# Side-chain substitutions in a minibinder against an OsmC family peroxiredoxin

The target is a bacterial peroxiredoxin of the OsmC family. Its site combines a loop, including lysines and a tyrosine, with helices bearing hydrophobic, polar and charged side chains.

Target sequence: MEQTPPPVKKYKTFSFGTSLEWSGDRQGTARSEGKPDIAVSSPPEFKGIPGVWSPEDFFVSSVEQCTMTTFLAFGLRKGIPLKSYRSTAEGTLEFADGGYRFTHIVLRPAVTVGPEWTAAQVEELFHQAHDGCLIAASMRTEVVIEPVITIA

Starting binder, 71 residues: GEELRAEFANDEDFQSRISDIRSLKAQLRAARANGASEEEIARIEKQLDFAANMLFMFHPDAGDVLQEVLQ

Modelled complex:
């Protein structure tokens, strides 16, 4: 029997929406259906106000959040005995290639994982989470994960 | 045989991801049968595990079907 050709692959498409309204100076209100409003501003470095989320903060935080949620989803499948997860992240905005862009983001998650797993297994899970992170795949920025893993 | 659950039979994203996994399983079987290096076998095993993780991320309710395909 001759093999039939495989069916054409179709992967799901998703849409995400936000809105933004100016509220004076370099400030505004960001909205998304069913979510709390977020006050936003240019950062103080670009004549905005301190203490309010900026586009730069969201850019860095988006890949930080995506890395965590991907790690958790993969970890759920693999049965990770996760006890805690926290992180910091730093983005570098510099002049490169004829303009300013974020060239690097370093993610520094700190996790505590039960002794059923090794640190090497957790490191591999972060590697897979990075490869599966949809936000990291969508940016030109080099994203590096420097995890701190405690087995306890 | 391989039974396809009704809830997934018409989910094209699920079917596409399962097809990817089955292709990787076939590659792994062929690599083992042909005496491929330990490094090549490990590479395919990692690709298979990653594909399984991605399917689970998009279809967390499909764990049972995923386990059947991976066996």
């Amino acid at each position: 029997m001759e093999q039939t050709p495989p069916p054409v692959k179709k992967y799901k498409t998703f849409s995400f929406g936000t809105s933004l309204e100016w509220s004076g100076d370099r400030q505004g209100t960001a909205r998304s259906e069913g979510k709390p409003d977020i006050a936003v501003s240019s950062p103080p470095e670009f004549k905005g106000i301190p203490g309010v989320w900026s586009p730069e903060d969201f850019f860095v935080s988006s890949v930080e959040q995506c890395t965590m949620t991907t790690f958790l989803a993969f970890g759920l499948r693999k049965g990770i005995p996760l006890k805690s997860y926290r992180s910091t992240a730093e983005g570098t905005l510099e002049f490169a290639d004829g303009g300013y862009r974020f060239t690097h983001i370093v993610l520094r998650p700190a996790v505590t994982v039960g002794p059923e797993w090794t640190a090497a297994q957790v490191e591999e899970l972060f590697h897979q989470a990075h490869d599966g992170c949809l936000i990291a795949a969508s940016m030109r920025t080099e994203v590096v994960i420097e995890p701190v893993i405690t087995i306890a | 045989g391989e039974e396809l659950r009704a809830e997934f039979a018409n989910d094209e994203d699920f079917q596409s991801r399962i097809s990817d996994i089955r292709s990787l399983k076939a590659q792994l079987r062929a690599a083992r049968a042909n005496g491929a290096s330990e490094e090549e076998i490990a590479r395919i095993e990692k690709q298979l595990d990653f594909a399984a993780n991605m399917l689970f991320m998009f279809h967390p309710d499909a764990g049972d079907v995923l386990q059947e395909v991976l066996q």

Binder helix 2 lies along target loop residues K9 to K12. Helix 3 meets the target's F14 and its helical stretches around F74 and Q128. All structures and binding outcomes here are computed, not measured.

Each trial alters the baseline, the best design so far, which is initially the starting binder. Substitutions always belong to the binder, and their contact partners to the target.

## Trial 1: S19A and N53Q

Problem: What do S19A in helix 2 and N53Q in helix 3 do?

Solution: Predicted affinity falls sharply. Originally, S19 grazes K9, while N53 rests on F74 and hydrogen-bonds to R77 and Q128. Longer glutamine may misplace the amide, but the variant cannot be positioned reliably.

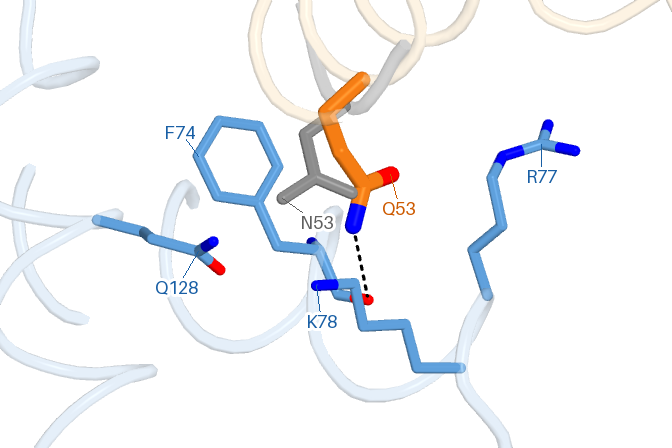
N53Q near target F74, R77 and Q128, with the old side chain gray, the new orange and target residues blue. Each close-up shows one of several predicted models, with close polar atoms joined by dashes; the text goes by what most predictions agree on, which may be fewer bonds.

## Trial 2: N53D and L66P

Problem: How does N53D fare with L66P in helix 4?

Solution: The modelled interaction gets weaker. L66 only brushes R77 beforehand, and no dependable binding arrangement emerges afterward. Aspartate lacks asparagine's hydrogen-bond donor and proline disrupts helices, so either could be responsible.

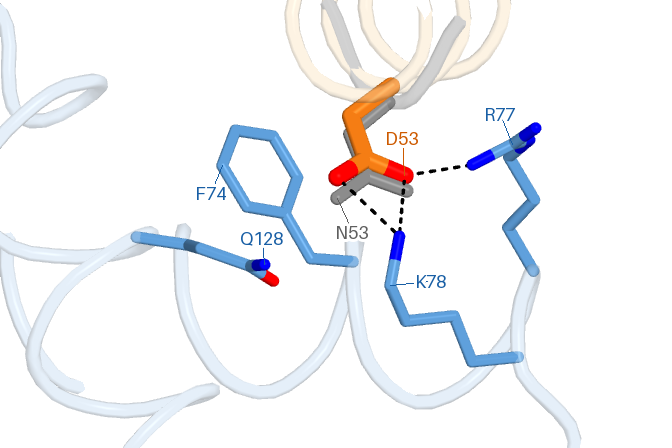
N53D beside target F74, R77 and Q128.

## Trial 3: K46Y, F50L and G63N

Problem: What follows from K46Y and F50L in helix 3, plus G63N in helix 4?

Solution: Predicted affinity rises, and this becomes the baseline. K46 hardly reaches the target, whereas Y46 lies against E124, Q128 and D131, hydrogen-bonding to D131 and the H127 backbone. L50 keeps F74 and D131, exchanging G132 for Q128. N63 skims R77, and N53 loses its Q128 bond. Tyrosine's ring and hydroxyl plausibly help, though their contribution is not isolated.

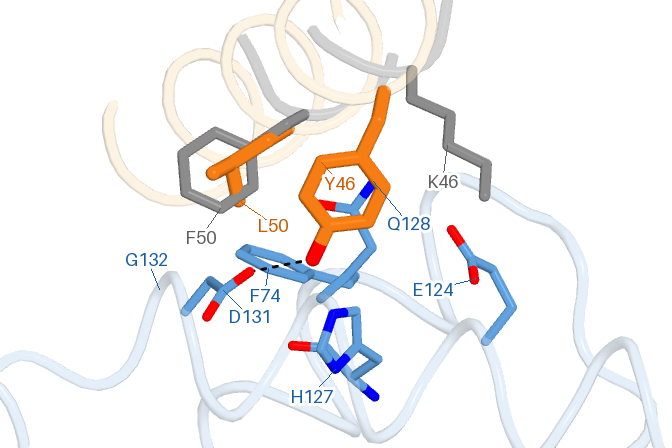
K46Y and F50L among target F74, E124, H127, Q128 and D131.

## Trial 4: E12S and F58W

Problem: What happens with E12S in helix 2 and F58W in helix 3?

Solution: The pair comes out behind in the prediction. S12 replaces a salt bridge to K10 with a hydrogen bond to its backbone. W58 keeps F14 and adds L134, while Y46 leaves E124. The lost charge pairing may outweigh the larger ring's reach.

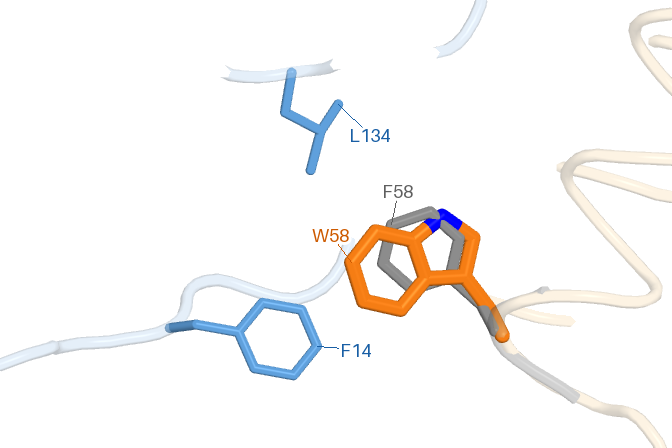
F58W with target F14 and L134.

## Trial 5: F8L and S23D

Problem: What comes of F8L in helix 1 and S23D in helix 2?

Solution: The modelled interaction gets stronger, and both substitutions are kept. Neither original residue holds a lasting contact, nor does L8. D23, however, forms a salt bridge with K9, already paired with the binder's D20. This added attraction is the likelier cause.

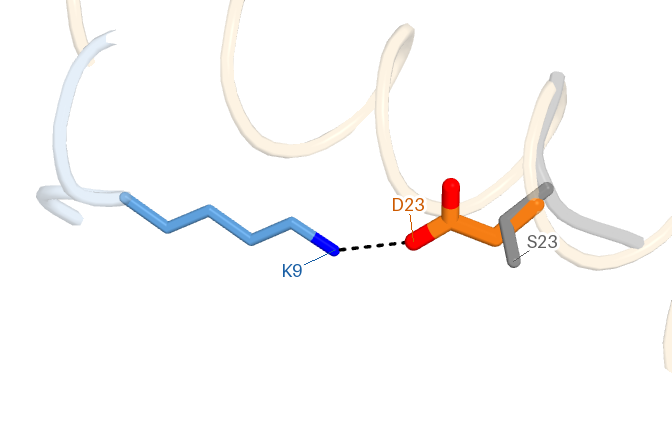
S23D beside target K9.

## Trial 6: D20S and D49Y

Problem: How does the binder respond to D20S in helix 2 and D49Y in helix 3?

Solution: Predicted affinity drops steeply. In the baseline, D20 pairs with K9 and hydrogen-bonds to Y11, while D49 bridges R77 and K78 and bonds to Q128. The variant's placement is uncertain, but removing acids that face basic residues is probably costly.

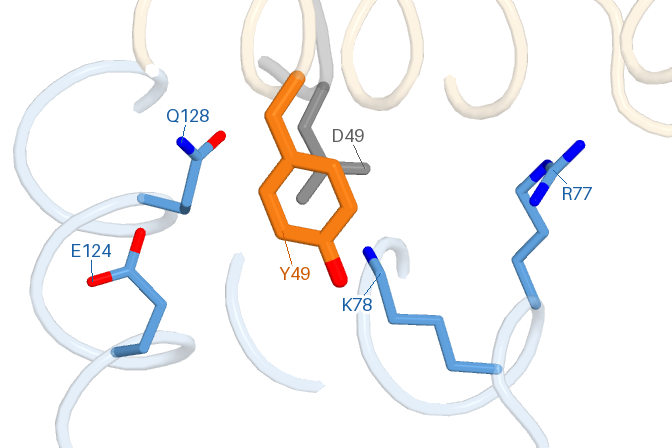
D49Y near target R77, K78 and Q128.

## Trial 7: Y46R and F56V

Problem: What is the effect of Y46R and F56V, both in helix 3?

Solution: The modelled interaction weakens. R46 gains an E124 salt bridge but gives up tyrosine's hydrogen bond to D131. Smaller V56 retains R77 and loses L76. The new charge pair apparently cannot compensate.

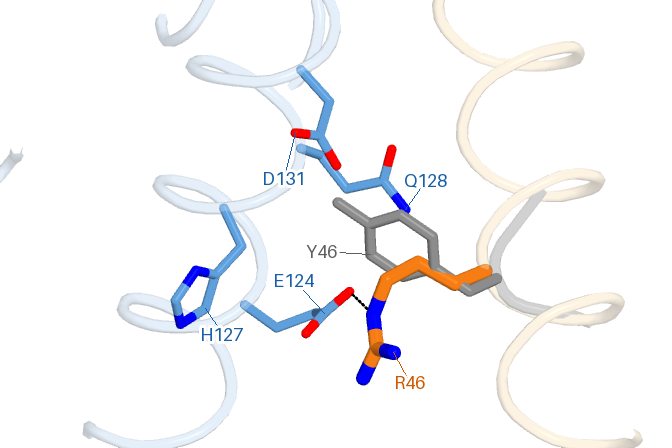
Y46R among target E124, Q128 and D131.

## Trial 8: D13Q and L50Y

Problem: Where do D13Q in helix 2 and L50Y leave the design?

Solution: It comes out far behind in the prediction. Baseline D13 nestles against Y11 and K12, bonding to the K10 and K12 backbones, and L50 touches F74, Q128 and D131. Either larger replacement might fit poorly, but no trustworthy pose is available to check.

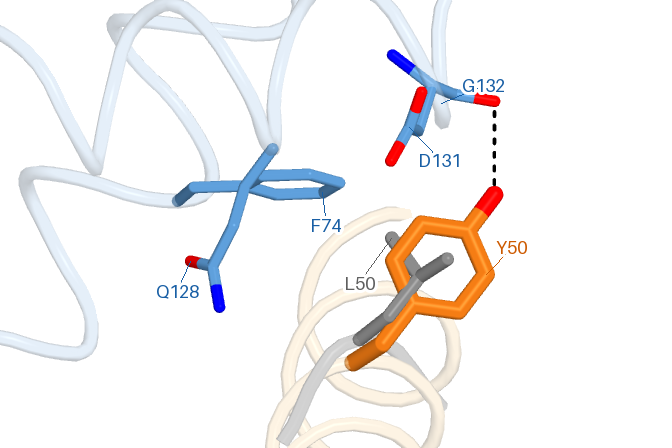
L50Y near target F74, Q128 and D131.

## Trial 9: D13W and A52W

Problem: What about D13W with A52W in helix 3?

Solution: Predicted affinity falls a long way. A52 originally just grazes R77, and tryptophan cannot copy D13's short acidic reach to the K12 backbone. Crowding is also possible, though the model finds no convincing placement.

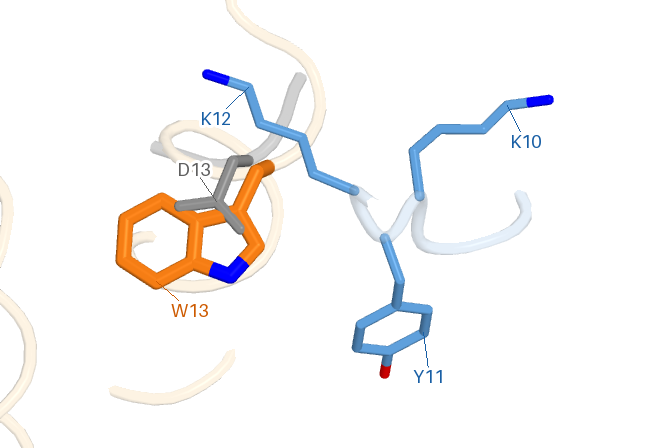
D13W beside target K10, Y11 and K12.

## Trial 10: I21V and L50Q

Problem: What results from I21V in helix 2 and L50Q?

Solution: This pair comes out ahead in the prediction and joins the baseline. Position 21 stays clear of the target. Q50 relinquishes F74 and D131 but still lies against Q128 and now hydrogen-bonds to its backbone. The binder's D49 adds a backbone bond with R77, while M54 leaves G132. A polar amide may suit this spot better than leucine.

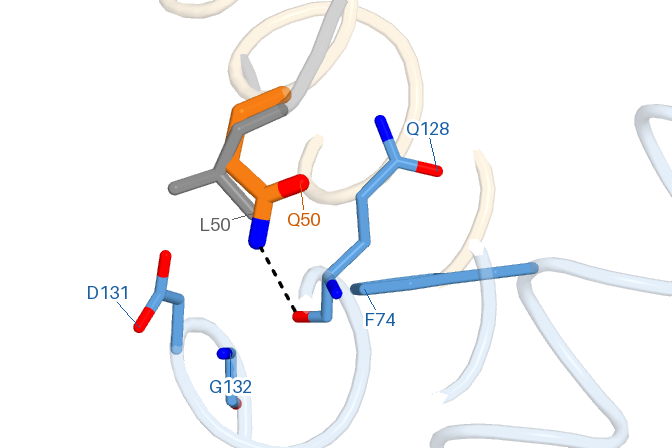
L50Q with target F74, Q128 and D131.

## Trial 11: M54Q and F58S

Problem: What changes with M54Q and F58S in helix 3?

Solution: The modelled interaction becomes much weaker. Q54 only skims F74, where methionine sat firmly, and S58 loses F14. The binder's D49 also drops its backbone bond with R77, and F56 leaves A73. These target phenylalanines probably prefer hydrophobic partners.

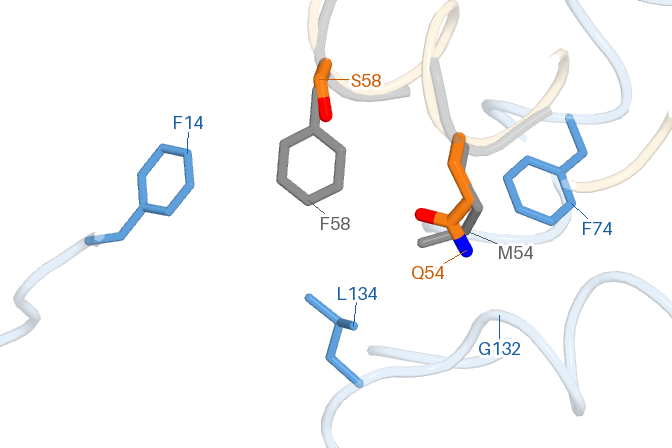
M54Q and F58S near target F14 and F74.

## Trial 12: D13E, S16Y and A52D

Problem: How do D13E and S16Y in helix 2 perform alongside A52D?

Solution: Predicted affinity falls heavily. Y16 preserves serine's contacts, D52 gains an R77 salt bridge, and N53 bonds to K78. However, E13 loses the backbone-to-backbone bond with K10, the binder's E12 loses K10, and R17 leaves Y11. Larger side chains may unseat helix 2 from the loop.

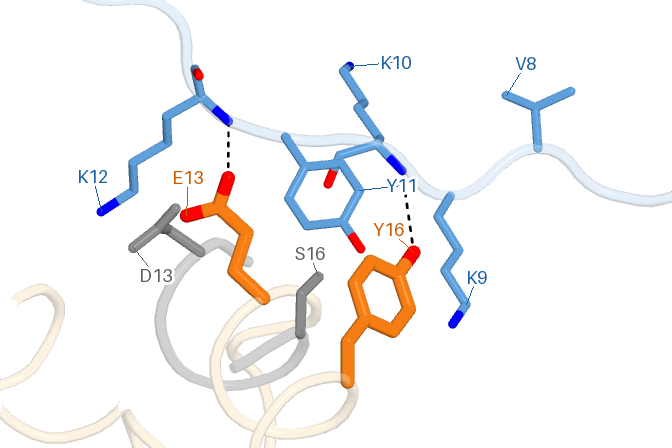
D13E and S16Y along target K9, K10, Y11 and K12.

## Trial 13: R17E and F56T

Problem: What do R17E in helix 2 and F56T bring?

Solution: The design lands well behind in the prediction. Beforehand, R17 leans on Y11, and F56 covers A73, L76 and R77. Shorter replacements may forfeit that packing, although the resulting arrangement is too uncertain to tell.

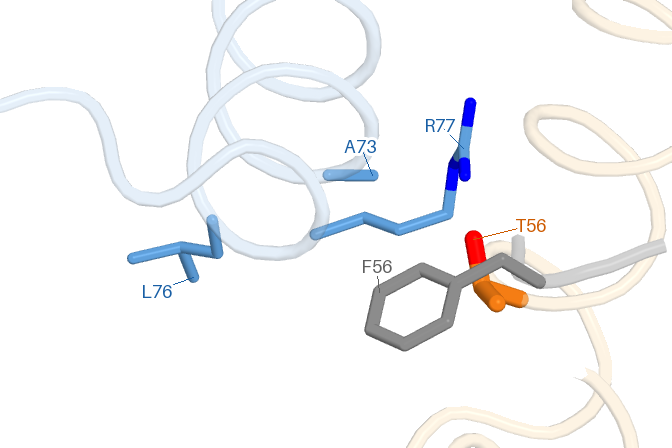
F56T near target A73, L76 and R77.

## Trial 14: F56D and F58W

Problem: What happens when F56D accompanies F58W?

Solution: The modelled interaction gets far weaker. D56 touches R77 without a salt bridge and abandons A73 and L76, while W58 again adds L134. Backbone bonds from D13 to K10 and D49 to R77 disappear. As with valine and threonine, losing the ring at 56 is a plausible cause.

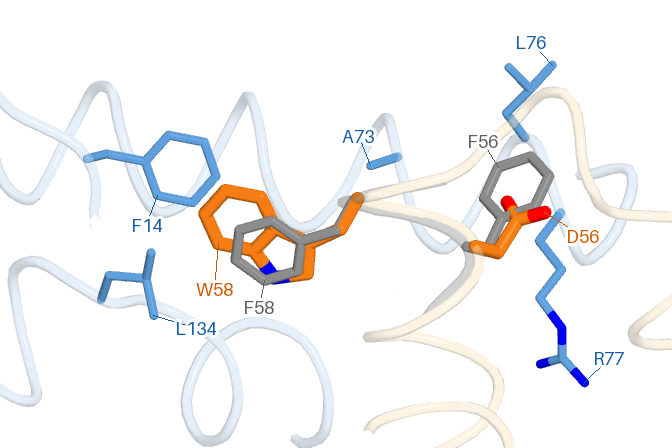
F56D and F58W among target F14, A73, L76, R77 and L134.

## Trial 15: D20E and Q50F

Problem: How do D20E and Q50F compare with the baseline?

Solution: Predicted affinity falls. Longer E20 loses aspartate's K9 salt bridge and Y11 hydrogen bond. F50 spreads over F74, Q128, D131 and G132 but cannot make glutamine's bond, and D49 loses its backbone bond with R77. Broader packing seemingly fails to replace these polar links.

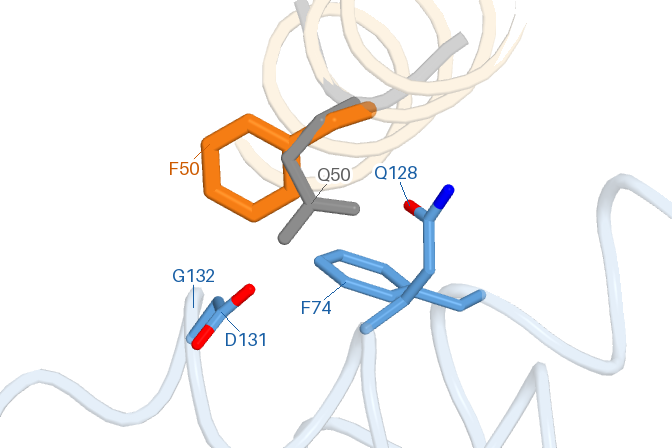
Q50F with target F74, Q128, D131 and G132.

## Trial 16: E12W and S19W

Problem: What do E12W and S19W do in helix 2?

Solution: They come out behind in the prediction. W12 merely brushes K10, losing the salt bridge. W19 contacts P7 instead of K9, and the binder's D23 loses its K9 bridge. The lysines appear better served by acids than by rings.

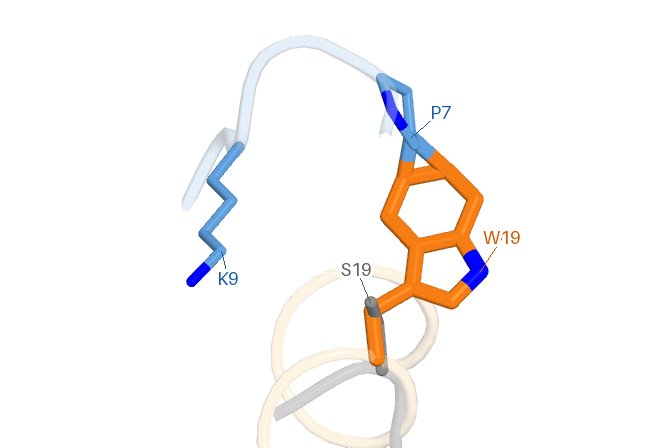
S19W beside target P7 and K9.

## What this target wants from a binder

The best design comes from trial 10 and carries F8L, I21V, S23D, K46Y, F50Q and G63N. Its predicted binding is far stronger than the start's, with a confidently modelled interface.

Final sequence: GEELRAELANDEDFQSRISDVRDLKAQLRAARANGASEEEIARIEYQLDQAANMLFMFHPDANDVLQEVLQ

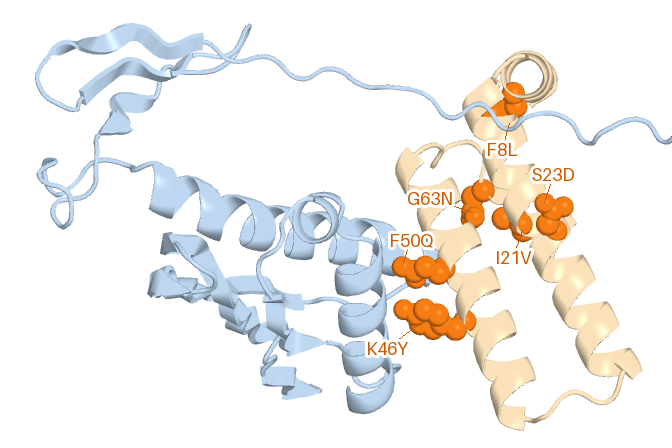
The final complex, with the target pale blue, the binder pale orange and side chains differing from the start as orange spheres.

Because substitutions come in groups, individual preferences remain inferences. On binder helix 2, the predictions favor acids facing the target's lysines: E12 for K10, and D20 and D23 for K9. Compact D13 and S16 fit along the loop backbone, with R17 against Y11.

On helix 3, they favor D49 between target R77 and K78, and the hydrogen-bonding Y46, Q50 and N53 around Q128. Hydrophobic M54, F56, M57 and F58 cover the target's T70, A73, F74, L76 and F14, although M57 is never varied.

The predictions argue against enlarging D13, lengthening D20, neutralizing the interface acids, or making positions 54, 56 and 58 small or polar. An added contact is rarely worth disturbing the existing salt bridges and backbone hydrogen bonds.